Substitutions in a minibinder against Fimbriae Y protein

The target was Fimbriae Y protein from Citrobacter.

Target sequence: MAGQDHYYLAYALSRHLFSGTRTAVFQSVESALPSMQEPVISQLVIDIESLTLPYFNILERLRQLIKQRNDIQIFIMLSSRDEDLTTFISLSGPFYILSRNLRLPEVRHALLSPVPDYIHSRRINQLDWEMIALLLQGNSLKKIALLQTQPYHRIIYRLNQLITRLGLPSRQRFLHLIHRLNVTSLHLI

Starting minibinder: MSPESEMIDAAMRELARFRGYTIIISADHVVLIKDPRMSPERFERMAEAVRRRAEARGFRFTAIRQ

Structure prediction before any mutation:
């Protein structure tokens, strides 16, 4: 279902973003503001729905990159209207979310003037990230307590707090969400 | 590791060597966009480095200079 769609979207983006219209706009801005010649920030755009890796694995690698660099803006393209998925991705790191439904001028605007994510205090810390990874590997909460050298009740407390920060109504919804993140993008609906 | 994982890792290493660009990574296609303010000579060195790594891993590569 989605295999040919991600080819066409990636191709359309390359033609629309890189058309003469964008080039003319950049040249006009550059000539008007020559003192701002050096871009300090690089941009990485991941069409995550087109990749075959599980979303969780891609997000984990992006988290590692952000820990090592402060000069990269990361944009994640999503077509999904799933608020749980979008919220999880936005709390995974300082990532910008781009809808794959945006028109070319809106995408250009987001890349030129990105709006910062203000939910940094709710971001998933490394210990909780590791707990999610262990859950996805099939470990019980009791096993995770052993592996993270914490009492079982501490793991339960941390899990409940994480579920609350994600805005989820139950553990069942949380487990469903993280298991969806562990499926290749070609199989997500 | 899968070719996609290797491409993401390779892009991360090349990103560390260069600044002032946009890179788009999708299924089998890597698109590198020159910022108009980047010198053409610097961009061509970067594009060649990214192209080699992408094509070695089975990705198509497109460089946009405009």

Every structure and outcome described here was predicted by computation, and none was tested by experiment.

Trial 1. Binder Ile23 went to Asn in the first strand, and Val31 to Arg in the second. The variant was predicted to bind worse than the starting design, which remained the incumbent, the best design so far. Ile23 had paired its backbone with target Gln43 and Val45 and rested against target Leu44, while Val31 had touched target Ser14. The variant could not be placed reliably on the target. A polar Asn probably suited Leu44 poorly, but either substitution could have been responsible.

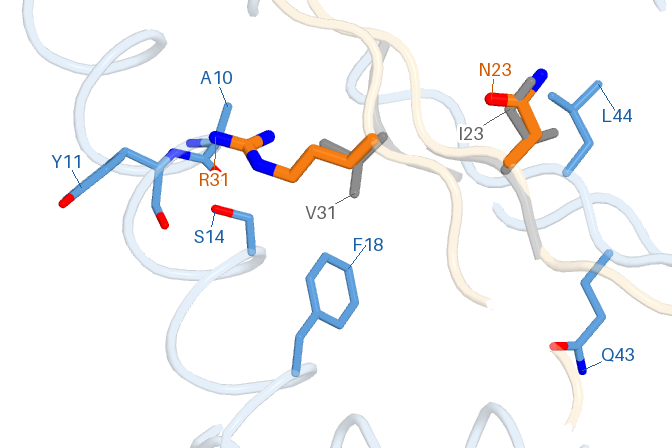
Ile23 to Asn and Val31 to Arg, overlaid on the earlier pose near target Ser14, Phe18, Gln43 and Leu44, with old side chains gray, new ones orange and target residues blue. These views use one predicted model apiece and draw its polar contacts as dashes; the text follows the consensus of the predictions, so the two can differ.

Trial 2. Changing Ile25 to Trp, in the binder's first strand, decreased predicted affinity, and the incumbent stayed. Ile25 had nestled against target Leu44 and Ile46 while its backbone hydrogen-bonded to target Val45 and Asp47. With Trp, no dependable binding arrangement emerged. The large indole ring may have been too bulky to let the strands pair.

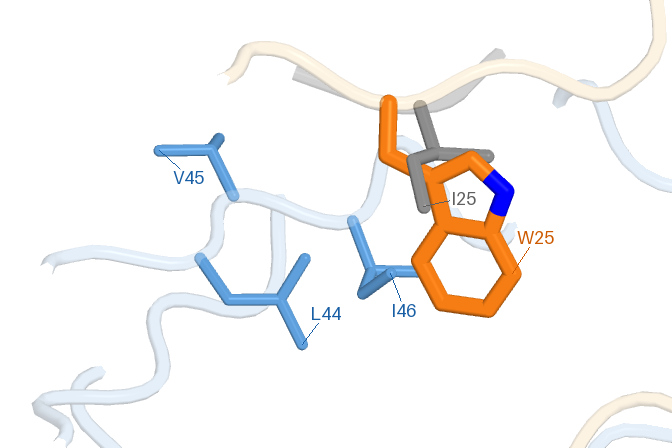
Ile25 to Trp, overlaid on the earlier pose beside target Leu44, Val45 and Ile46.

Trial 3. Val31 to Lys, in the second strand, gave a far better predicted binder, which became the incumbent. Val31 had leaned on target Ser14, whereas Lys31 found no lasting partner. The binder shifted, bringing its Ser2 against target Leu53, its Ile8 against target Ile46 and its Met12 against target Leu44. The gain plausibly came from this new seating on hydrophobic residues, since the lysine itself held nothing.

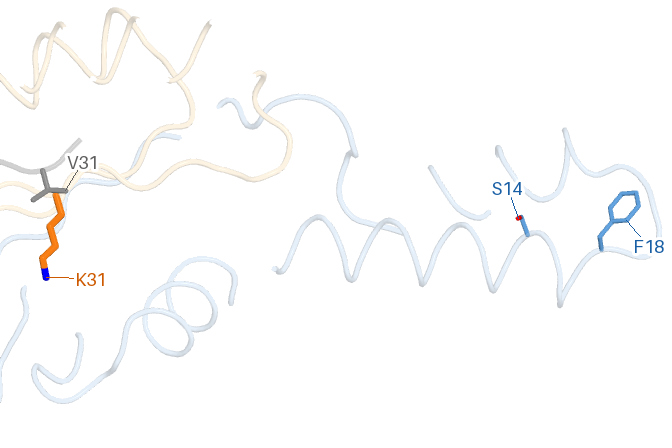
Val31 to Lys, with target Ser14 and Phe18.

Trial 4. With Glu4 changed to Asp in the first helix, the design was predicted to bind far worse and was dropped. Glu4 had lain along the target loop of Leu51, Thr52 and Leu53, hydrogen-bonding to Thr52 and to the loop's backbone. The Asp variant's position on the target was uncertain. Asp keeps the charge but is one methylene shorter and less suited to a helix, so reach or helix stability may have suffered.

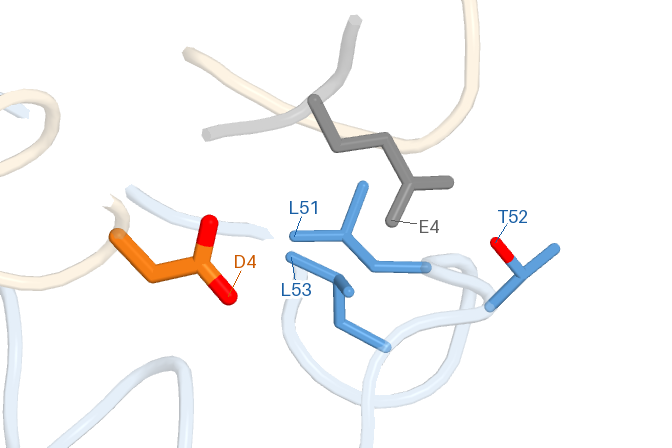
Glu4 to Asp, overlaid on the earlier pose at target Leu51, Thr52 and Leu53.

Trial 5. Pro36 went to Asn in a binder loop. Predicted affinity increased, and the substitution was carried forward. Neither residue kept a steady hold on the target, although the backbone of binder Leu15 gained a hydrogen bond to target Ser42. Removing a rigid proline may have let the binder settle differently, but the local contacts did not explain the result.

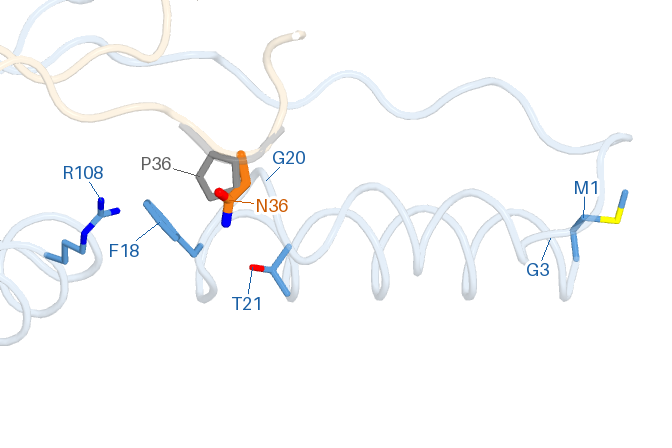
Pro36 to Asn, with target residues including Phe18, Gly20, Thr21 and Arg108.

Trial 6. Binder Phe18 to Leu, in the first helix, came with Ile64 to Glu, in the third strand. The pair made a far poorer predicted binder and was not kept. The binder's Phe18 had only grazed target Ser42, and Ile64 had sat against target Leu104. Afterward the complex had no trustworthy arrangement. A charge beside Leu104 could have been costly, as could losing an aromatic ring from the binder's fold; the trial did not separate the two.

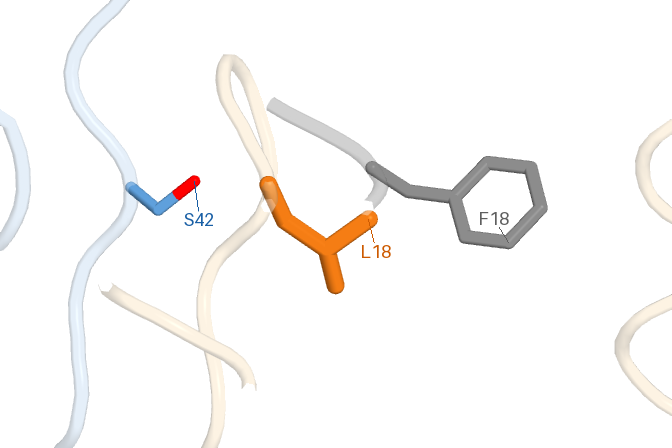
Binder Phe18 to Leu, overlaid on the earlier pose near target Ser42.

Trial 7. Ser5 went to Leu in the first helix, and Tyr21 to Gly in the loop before the first strand. This design was predicted to bind better and took over as incumbent. Where Ser5 had just brushed target Leu53 and Arg61, Leu5 pressed against both, a natural fit for a leucine and the aliphatic stem of an arginine. Gly21 preserved the backbone hydrogen bond to target Gln43. Elsewhere, binder Ser26 gained a hydrogen bond to target Asp47, and binder Ala27 lost its packing against target Ser50. Leu5 offered a plausible explanation, though neither substitution was tried alone.

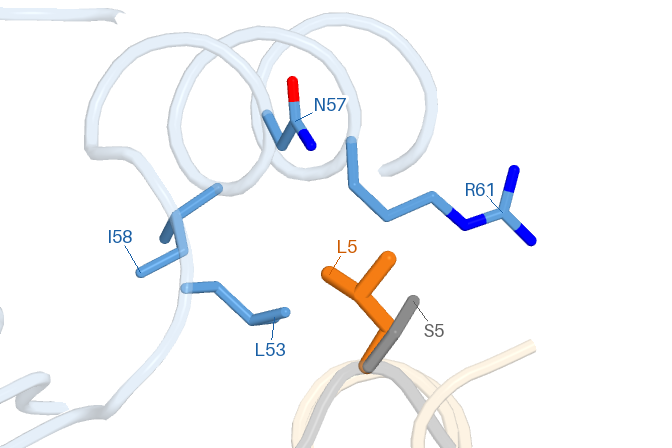
Ser5 to Leu, with target Leu53, Asn57, Ile58 and Arg61.

Trial 8. Ile24 to Phe and Ile64 to Val, in the first and third strands, left predicted affinity about unchanged, so the incumbent stood. Phe24 retained the contact with target Val45 and also reached target Met77, while the shorter Val64 lost touch with target Leu104. A gain and a loss may have cancelled, or neither may have mattered much.

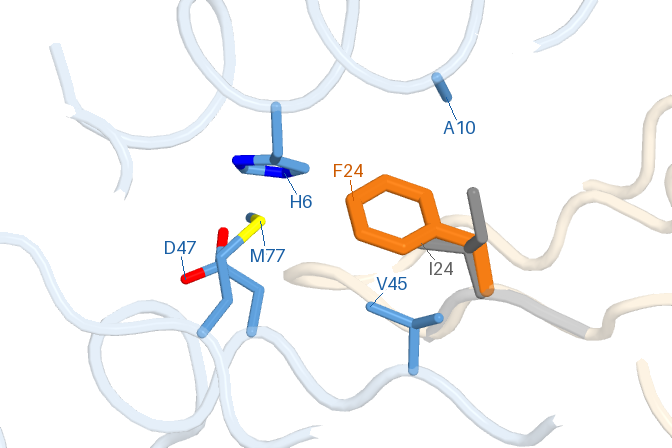
Ile24 to Phe near target Val45, Asp47 and Met77, with the old binder overlaid on the new pose.

Trial 9. Gly21 to Pro, in the loop, was combined with Ile25 to Trp, in the first strand. Predicted affinity decreased sharply, and both were discarded. Gly21 had bonded to the backbone of target Gln43, and Ile25 had continued the strand pairing while covering target Leu44 and Ile46. No reliable placement remained. Trp25 had already been unfavorable alone; proline, with a constrained backbone and no amide hydrogen, may have disturbed the pairing further.

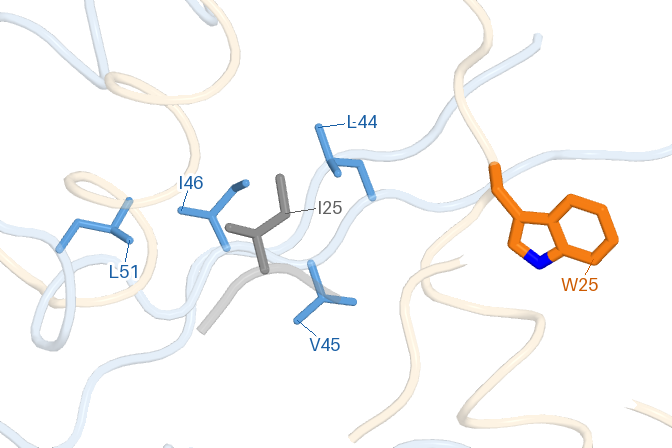
Ile25 to Trp, overlaid on the earlier pose among target Leu44, Val45, Ile46 and Leu51.

Trial 10. The loop substitutions Ala27 to Asp and Arg37 to Asp produced a comparable predicted binder and were not adopted. Asp27 kept the backbone hydrogen bond to target Ser50 and added packing there, but put its negative charge near target Asp47. Asp37 gave up the contact Arg37 had made with target Val40. The added packing may have offset the repulsion and the lost contact.

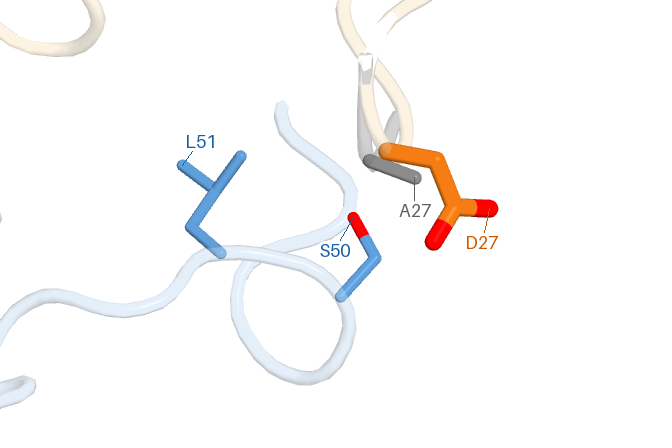
Ala27 to Asp, with target Ser50 and Leu51.

Trial 11. Lys31 to Val restored the starting residue in the second strand. The variant was predicted to bind about as well, and the incumbent kept Lys31. Unlike the lysine, Val31 lightly touched target Ser14; binder Ile33 also met target Phe18, and binder Ile64 met target Ser14. The large effect in trial 3 therefore seemed to depend on the surrounding sequence, which by now included Leu5, Gly21 and Asn36.

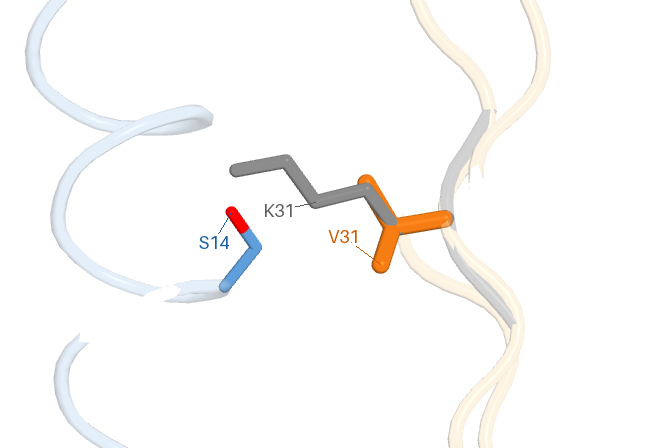
Lys31 to Val near target Ser14, with the old binder overlaid on the new pose.

Trial 12. Ser2 to Val, near the binder's N terminus, made little difference to predicted affinity and was left behind. Ser2 had rested on target Leu53, whereas Val2 made no persistent contact. That interaction appeared dispensable, perhaps because binder Glu4 and Leu5 also covered Leu53.

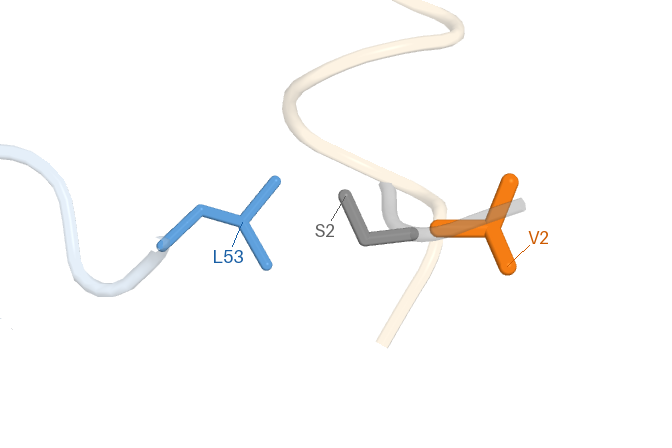
Ser2 to Val, with target Leu53.

Trial 13. Leu15 went to Ile in the first helix, and Ile64 to Leu in the third strand. The result was a poorer predicted binder, and the incumbent held. Ile15 still contacted target Ser42, Leu44 and Ile72 but lacked the backbone hydrogen bond to Ser42, and Leu64 no longer held target Leu104. Binder Glu4 also lost its packing on target Leu51 and Thr52 and its bond to the Thr52 backbone. Both substitutions preserved size and hydrophobicity, which suggested that branching mattered at one or both sites.

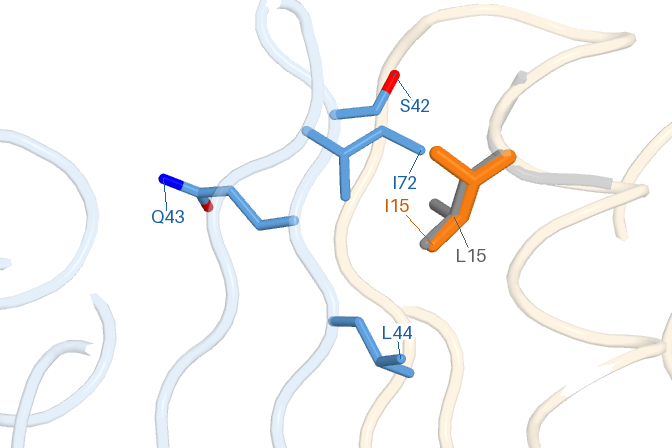
Leu15 to Ile, with target Ser42, Gln43, Leu44 and Ile72.

Trial 14. After Glu4 went to Asn in the first helix, predicted affinity stayed roughly level, and Glu4 was retained. Asn4 lay against target Leu51 and Leu53 but lost the packing and hydrogen bonds with target Thr52. Neither those bonds nor the charge seemed essential. Because Asn is about as short as Asp, length alone could not explain trial 4; a negative charge on a short side chain was the likelier problem.

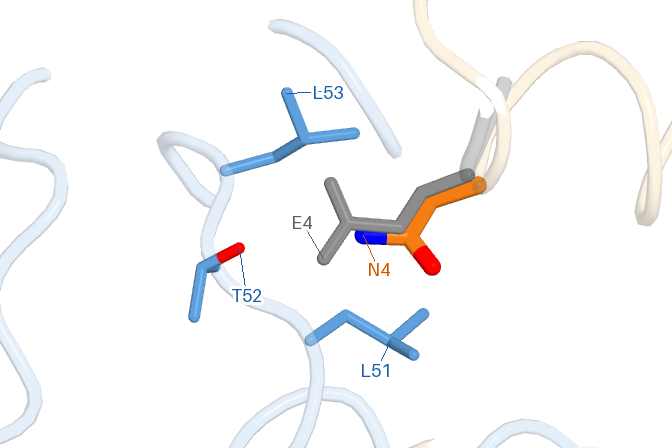
Glu4 to Asn, with target Leu51, Thr52 and Leu53.

Trial 15. Ser26 to Gln, at the end of the first strand, was predicted to bind much like the incumbent and did not replace it. Both residues touched and hydrogen-bonded to target Asp47, although with Gln26, binder Ile25 lost contact with target Ile46. The site appeared to accept a neutral hydrogen-bond donor of either length.

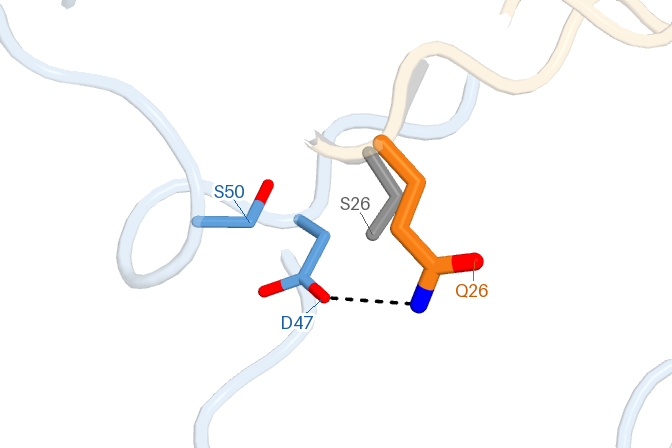
Ser26 to Gln, with target Asp47 and Ser50.

The best design overall was the incumbent from trial 7, carrying Ser5 to Leu, Tyr21 to Gly, Val31 to Lys and Pro36 to Asn. It was a far better predicted binder than the start, and its interface was modelled with confidence.

Final minibinder: MSPELEMIDAAMRELARFRGGTIIISADHVKLIKDNRMSPERFERMAEAVRRRAEARGFRFTAIRQ

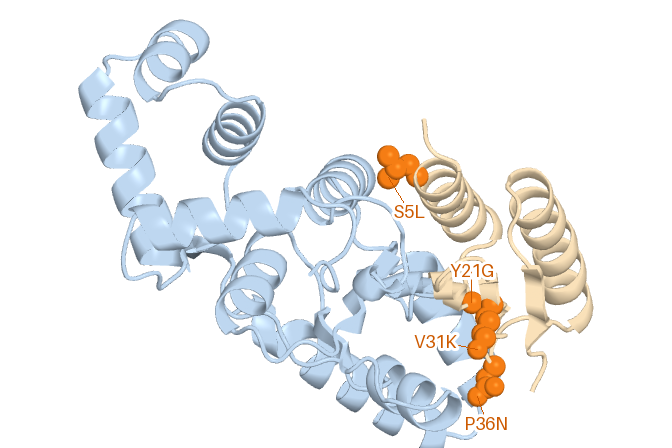
The final complex, with the target pale blue, the binder pale orange and side chains that differ from the start as orange spheres.

Against this target, the predictions favored a binder whose residues 21 to 25 paired backbone to backbone with target Gln43, Val45 and Asp47. Binder Ile23 and Ile25 covered target Leu44, with Ile25 also reaching Ile46. Position 21 needed no side chain, position 24 accepted Ile or Phe against target Val45, and neutral polar residues at 22 and 26 bonded to target Gln43 and Asp47.

Along the binder's first helix, they favored hydrophobic side chains: Leu5 on target Leu53 and Arg61, Ile8 on target Ile46, and Met12 and Leu15 on the patch around target Leu44 and Ile72. Binder Asp9 formed a salt bridge with target Arg61, and Glu or Asn suited position 4. Lys31 and Asn36 seemed to help indirectly, and the lysine's advantage depended on context.

The predictions argued against Trp at 25 and Asp at 4. They also cast doubt on Asn23 with Arg31, Leu18 with Glu64, Ile15 with Leu64, and Pro21 with Trp25, although the blame within each pair could not be apportioned.